# Side-chain substitutions in a minibinder against a Macrococcus glutaredoxin family protein

The target, a glutaredoxin family protein from Macrococcus: MAAYKYFLTLYTQPNCSLCEEAKRQLEFVDLDITYEEVNITEDDELMMAYQIRVPVLTYKDRVVQEGIIDFVTVTENLEQY

The starting design, a minibinder of 79 residues: NHNLSPDAREVLRQIIALHHEILEIARKAGYPLTPRWREKIDRILRMGLETDDLDELRITRELMRKMKIYVQRRVARAQ

The site on the target has a hydrophobic centre, formed by Phe28, Phe71 and Val72, and a mostly acidic rim that includes Glu27, Asp30, Asp70, Glu76 and Glu79. The binder's second helix lies along target residues 27 to 30. Its third helix covers the target's Phe71 and extends arginines toward Glu76 and Glu79.

All structures and outcomes here are computed predictions, untested by experiment. Each mutant is made from, and compared with, the best design so far, called the reference.

1. What happens with arginine in place of Glu62 and leucine in place of Lys66 in the starting binder? Computed binding goes up sharply, and this mutant becomes the reference. On the third helix, Leu66 keeps the lysine's contacts with the target's Asp70 and Phe71 and adds Val72. Arg62 grazes the target's Glu21, where Glu62 had no steady partner. Elsewhere, binder Leu63 reaches target Arg24 and binder Tyr70 hydrogen-bonds to target Asp30, while binder Lys40 loses its bond to the target backbone. Better hydrophobic cover and less negative charge may both help.

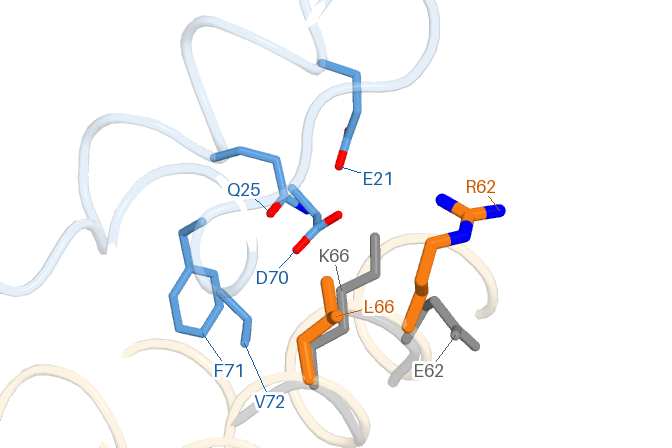
Leucine in place of Lys66 and arginine in place of Glu62, old side chains gray and new orange, with target residues including Glu21, Phe71 and Val72 in blue. These views use one predicted model apiece and draw its polar contacts as dashes; the text follows the consensus of the predictions, so the two can differ.

2. How does the binder fare with proline in place of both Glu56 and Leu63? It is expected to be a much weaker binder. In the reference, Leu63 rests against the target's Arg24, Phe28 and Phe71, and Glu56 just brushes Arg24. The mutant cannot be placed reliably on the target. Proline lacks the backbone NH that a helix needs for hydrogen bonding, so the third helix is probably disrupted.

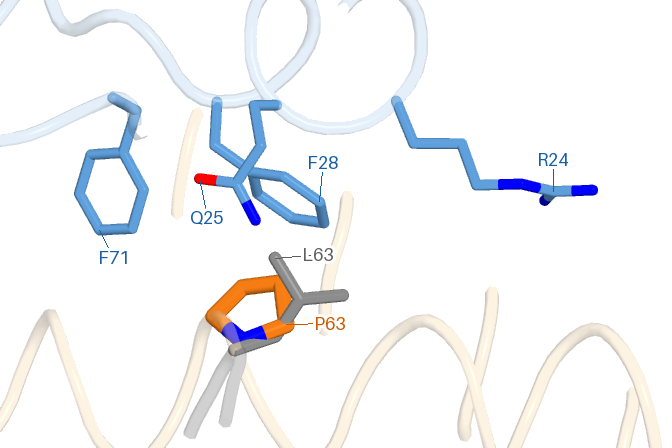
Proline in place of Leu63, with target Arg24, Phe28 and Phe71.

3. What comes of glutamine in place of Trp37 and lysine in place of Arg77? Computed binding goes up by a wide margin, and both substitutions pass into the new reference. On the second helix, Gln37 touches and hydrogen-bonds to the target's Asp30, as tryptophan did, and neighbouring Arg36 gains a salt bridge to target Asp32. Lys77 gives up the arginine's bridges to target Glu76 and Glu79, only skimming Glu76. A smaller polar residue at 37 may suit this acidic loop, though the contacts do not fully explain so large a gain.

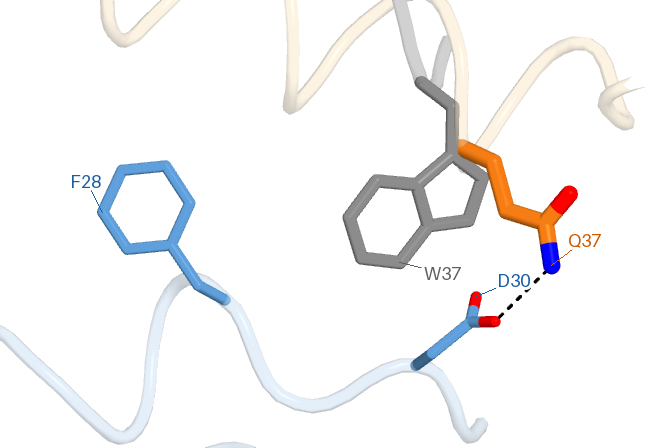
Glutamine in place of Trp37, with target Phe28 and Asp30.

4. What is the effect of aspartate in place of Glu56 and arginine in place of Met67? Computed binding goes down steeply. Asp56 loses a faint contact with the target's Arg24. Arg67 stays against target Phe71, as methionine did, and adds a salt bridge to Asp30 and a hydrogen bond to the Phe28 backbone. However, binder Gln37 loses its hold on Asp30, suggesting that arginine displaces a useful partner while bringing charge into a hydrophobic spot.

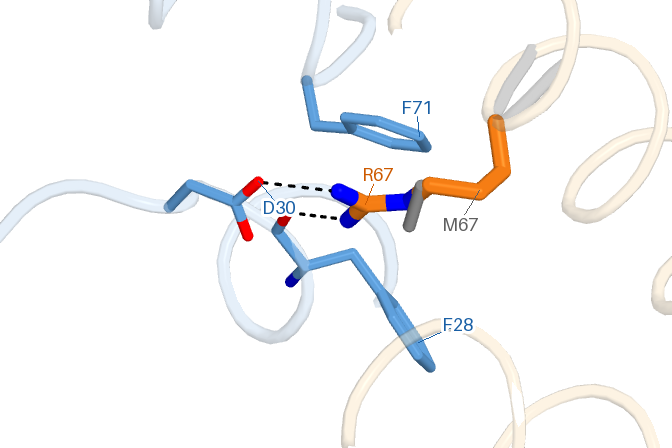
Arginine in place of Met67, with target Phe28, Asp30 and Phe71.

5. What about tyrosine in place of His19 and lysine in place of Arg43? Computed binding is essentially unchanged, and the reference stays. Position 19, on the first helix, has no lasting target contact with either side chain. Lys43 lies against the target's Phe28 like the arginine and adds a salt bridge to Glu27, which may be worth little if water competes for those charges.

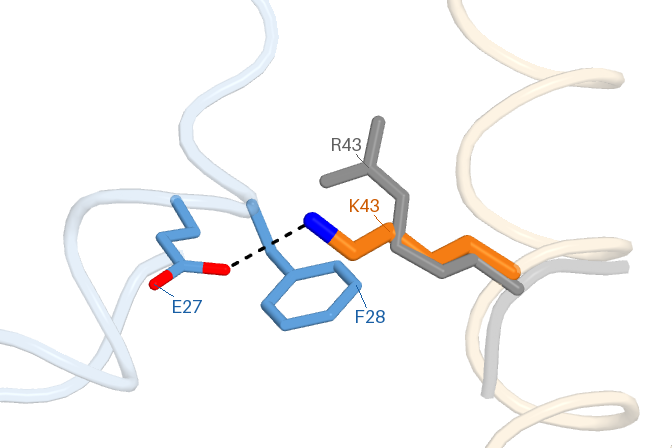
Lysine in place of Arg43, with target Glu27 and Phe28.

6. How do lysine in place of Gln37 and phenylalanine in place of Ile44 perform? This mutant is expected to be a far weaker binder. Lys37 exchanges the hydrogen bond to target Asp30 for a salt bridge. Phe44 reaches the target's Phe71 as well as Phe28, but binder Leu63 loses touch with target Arg24. The ring may crowd the centre, or lysine may fit the loop poorly; the effects cannot be separated.

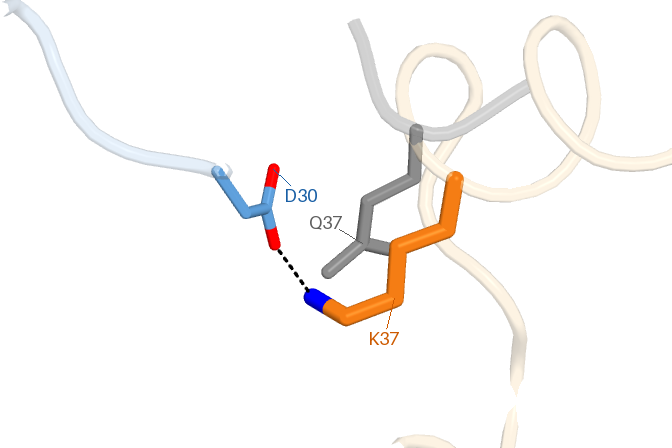
Lysine in place of Gln37, with target Asp30.

7. What follows from arginine in place of Gln37 and tyrosine in place of Arg73? Computed binding goes down a long way. Arg37 forms a salt bridge with the target's Asp30, replacing glutamine's hydrogen bond and close fit, while binder Arg36 loses its bridge to target Asp32. Tyr73 scarcely reaches target Glu76, with which the arginine paired. The lost charge pairs plausibly outweigh the new one.

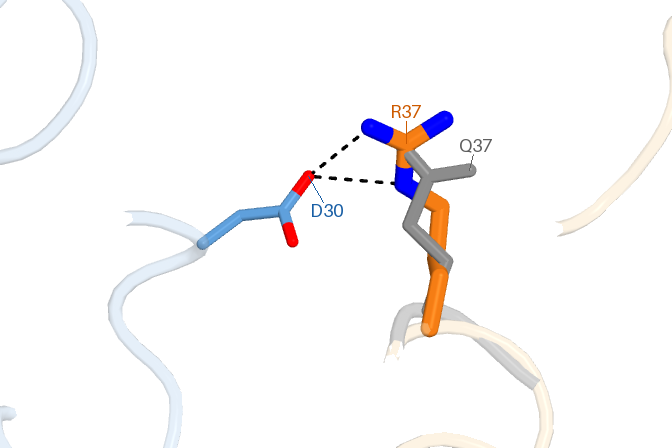
Arginine in place of Gln37, with target Asp30.

8. What does glutamine in place of both Leu66 and Arg74 do? The expected result is a much weaker binder. Gln66 retains leucine's contacts with the target's Asp70, Phe71 and Val72 and adds a hydrogen bond to Asp70. Gln74 loses the salt bridge to target Glu79. Both could be costly, since one sets a polar amide on a hydrophobic surface and the other removes a complementary charge.

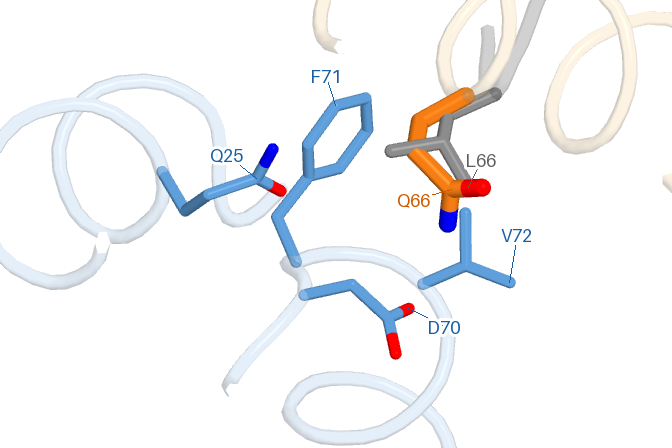
Glutamine in place of Leu66, with target Asp70, Phe71 and Val72.

9. How does the design respond to arginine in place of Tyr70 and histidine in place of Arg74? Computed binding goes down. The tyrosine hydrogen-bonds to target Asp30 and lies across Phe71, Val72 and Thr75. Arg70 keeps the Thr75 contact and bridges to target Asp30 and Glu79, but leaves Phe71 and Val72, while His74 drops the old link to Glu79. The new salt bridges seem not to repay these losses.

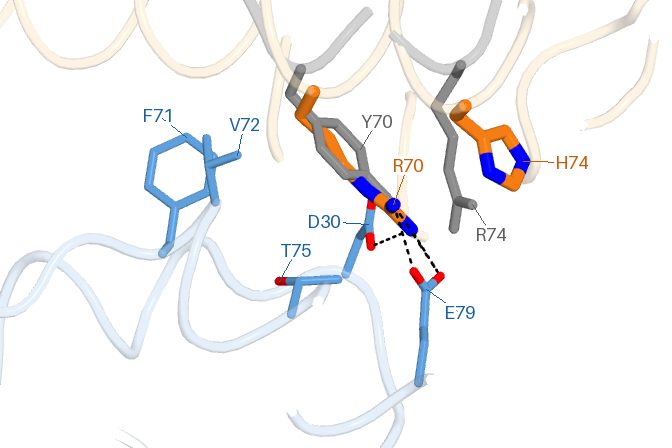
Arginine in place of Tyr70 and histidine in place of Arg74, with target Asp30, Phe71, Thr75 and Glu79.

10. What happens with lysine in place of both Arg36 and Arg73? Computed binding holds about level, so neither substitution is carried forward. Lys36 preserves the salt bridge to the target's Asp32, and Lys73 the one to Glu76. At these rim positions, positive charge appears to matter more than which side chain supplies it.

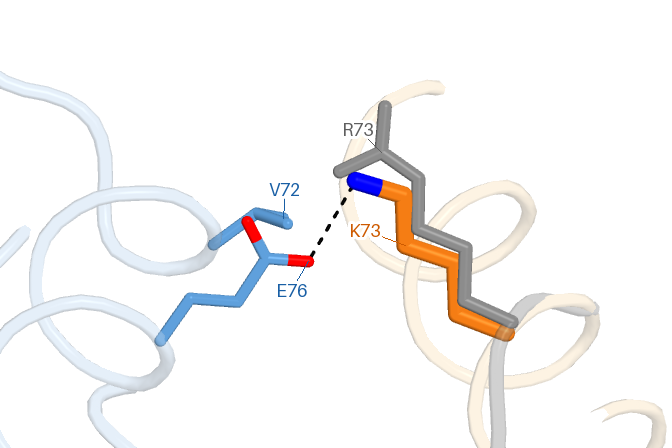
Lysine in place of Arg73, with target Val72 and Glu76.

11. What results from valine in place of Ile59 and arginine in place of Met67? Computed binding goes down heavily. Val59 meets the target's Arg24 just as isoleucine does. Arg67 again adds bonds to target Asp30 and the Phe28 backbone, and binder Gln37 again parts from Asp30. The same pattern in mutant 4 makes arginine the likely cause, although it is never tried alone.

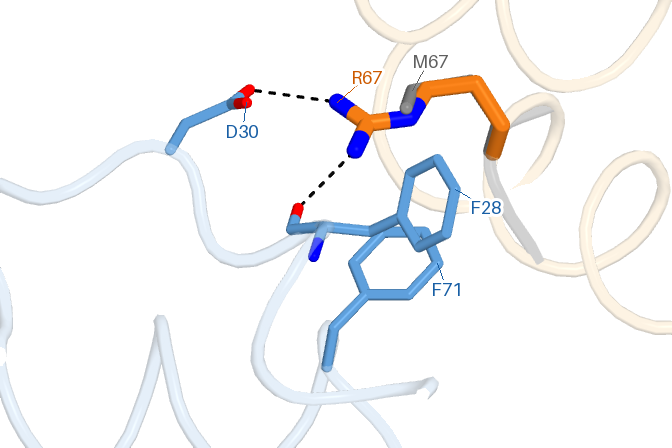
Arginine in place of Met67, beside target Phe28, Asp30 and Phe71.

12. What about isoleucine in place of Leu63 and glycine in place of Met67? The mutant is expected to be a weaker binder. Ile63 keeps leucine's target partners, Arg24, Phe28 and Phe71. Gly67, having no side chain, loses nearly all of methionine's contact with Phe71, and binder Gln37 no longer sits snugly against target Asp30. Glycine may leave a gap and loosen the helix.

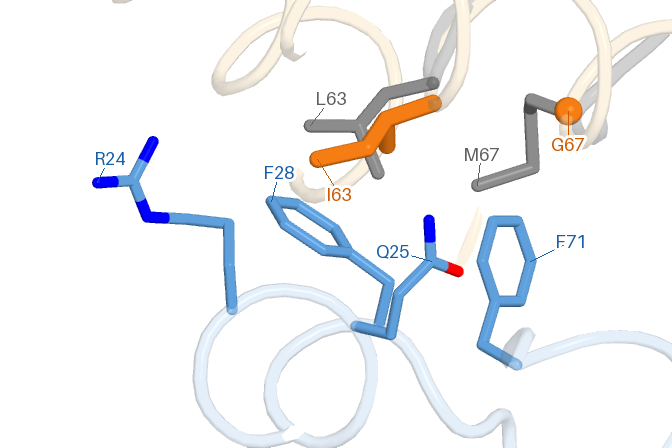
Isoleucine in place of Leu63 and glycine in place of Met67, with target Arg24, Phe28 and Phe71.

13. How do tryptophan in place of Ile59 and methionine in place of Leu63 compare? Computed binding stays much the same, and the reference is kept. Trp59 retains contact with the target's Arg24 and adds a hydrogen bond to Glu21. Met63 still covers target Phe28 and Phe71, trading Arg24 for Gln25. This stretch seems to accept other hydrophobic shapes that keep both rings covered.

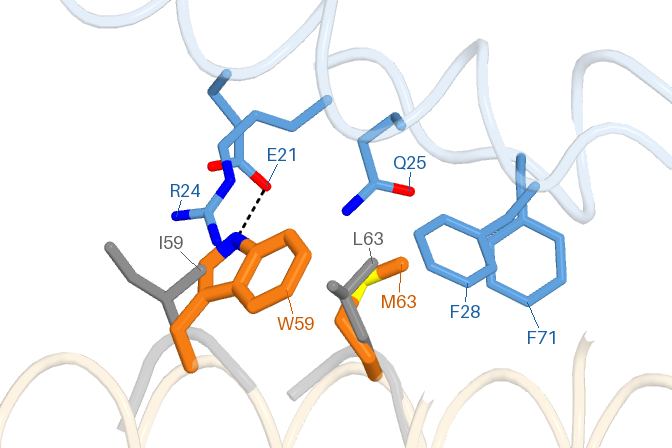
Methionine in place of Leu63 and tryptophan in place of Ile59, with target Glu21, Arg24, Phe28 and Phe71.

14. What is the effect of alanine in place of Arg73 and aspartate in place of Arg74? A far weaker binder is expected. The arginines pair with the target's Glu76 and Glu79 in the reference, whereas the mutant has no dependable modelled position on the target. Alanine removes a positive charge and aspartate reverses another, probably turning attraction to this acidic helix into repulsion.

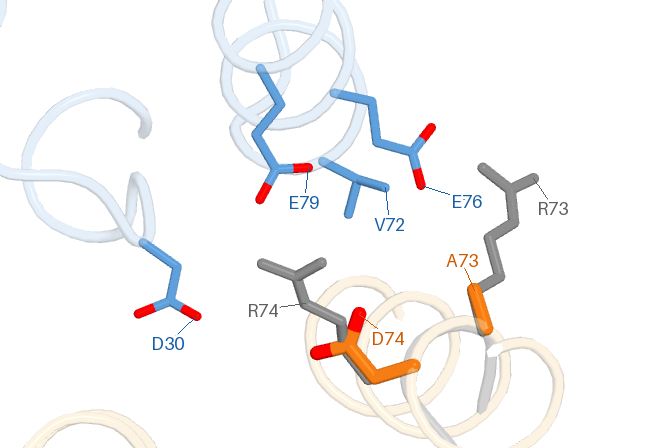
Alanine in place of Arg73 and aspartate in place of Arg74, overlaid on the reference's pose, with target Glu76 and Glu79.

15. What comes of methionine in place of Leu66 and asparagine in place of Lys77? Computed binding goes down. Met66 touches the target's Asp70, Phe71 and Val72, as leucine does, plus Gln25. Asn77 loses lysine's marginal contact with target Glu76. The contacts offer little explanation, though methionine's flexibility or the loss of positive charge could contribute.

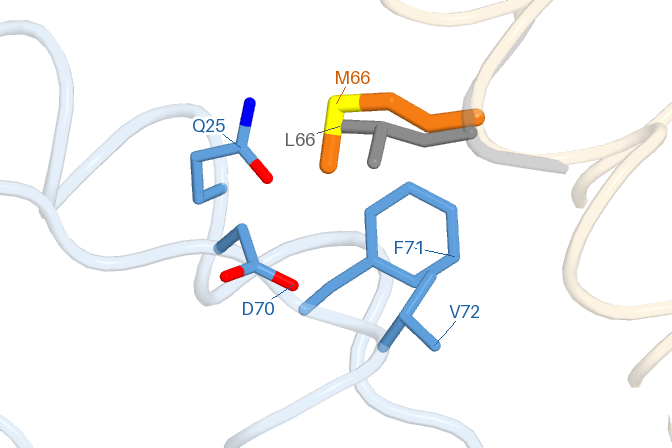
Methionine in place of Leu66, with target Gln25, Asp70, Phe71 and Val72.

16. How does the binder fare with valine in place of Arg43 and histidine in place of Leu63? It is expected to be a weaker binder. The short Val43 hardly reaches the target's Phe28, on which arginine rests. His63 keeps target Arg24 and Phe28 and hydrogen-bonds to Glu21, but loses Phe71. Thinner cover over the target's aromatic centre is a likely reason.

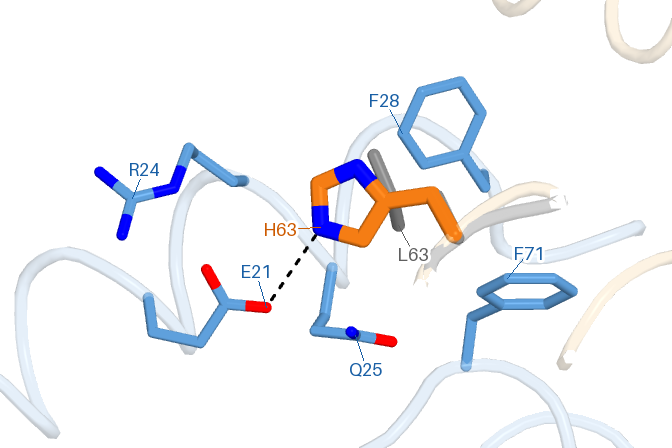
Histidine in place of Leu63, with target Glu21, Arg24, Phe28 and Phe71.

17. What follows from proline in place of Leu66 and histidine in place of Arg74? Computed binding goes down greatly. The reference's Leu66 sits on target Asp70, Phe71 and Val72, and its Arg74 pairs with Glu79, but no trustworthy arrangement emerges for the mutant. Proline probably distorts the third helix, and histidine, mostly uncharged, is a poor stand-in for arginine.

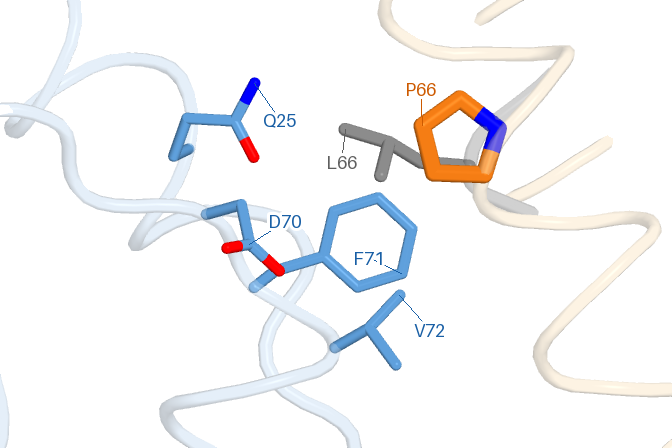
Proline in place of Leu66, overlaid on the reference's pose, with target Asp70, Phe71 and Val72.

The best design overall is mutant 3, which is expected to be a much stronger binder than the start. It carries glutamine in place of Trp37, arginine in place of Glu62, leucine in place of Lys66 and lysine in place of Arg77.

Its sequence: NHNLSPDAREVLRQIIALHHEILEIARKAGYPLTPRQREKIDRILRMGLETDDLDELRITRRLMRLMKIYVQRRVAKAQ

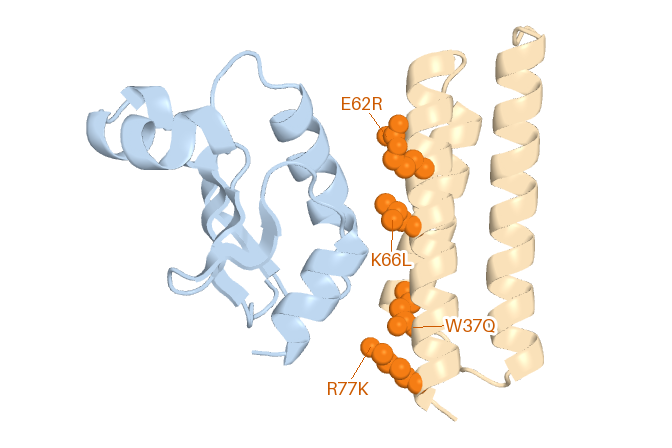
The whole final complex, with the target pale blue, the binder pale orange and side chains that differ from the start as orange spheres.

Because the substitutions come in pairs, preferences at single positions are inferences. The predictions favor hydrophobic cover over the target's Phe28, Phe71 and Val72, supplied by binder Ile44, Met47, Leu63, Leu66, Met67 and Tyr70, with a long arginine or lysine at 43. Leucine looks best among the residues tried at 66, while methionine at 63 is tolerated alongside tryptophan at 59.

Around that centre, they favor positive side chains at binder positions 36, 73 and 74, facing target Asp32, Glu76 and Glu79; lysine serves about as well as arginine at 36 and 73. The target's Asp30 appears best met by neutral hydrogen bonds from binder Gln37 and Tyr70, since every mutant that adds a salt bridge to it has lower computed binding.

The predictions disfavor proline or glycine in the third helix, charged or polar replacements over the hydrophobic centre, and loss of positive charge at 73 and 74. An added polar contact tends not to compensate for disturbed packing or a displaced partner.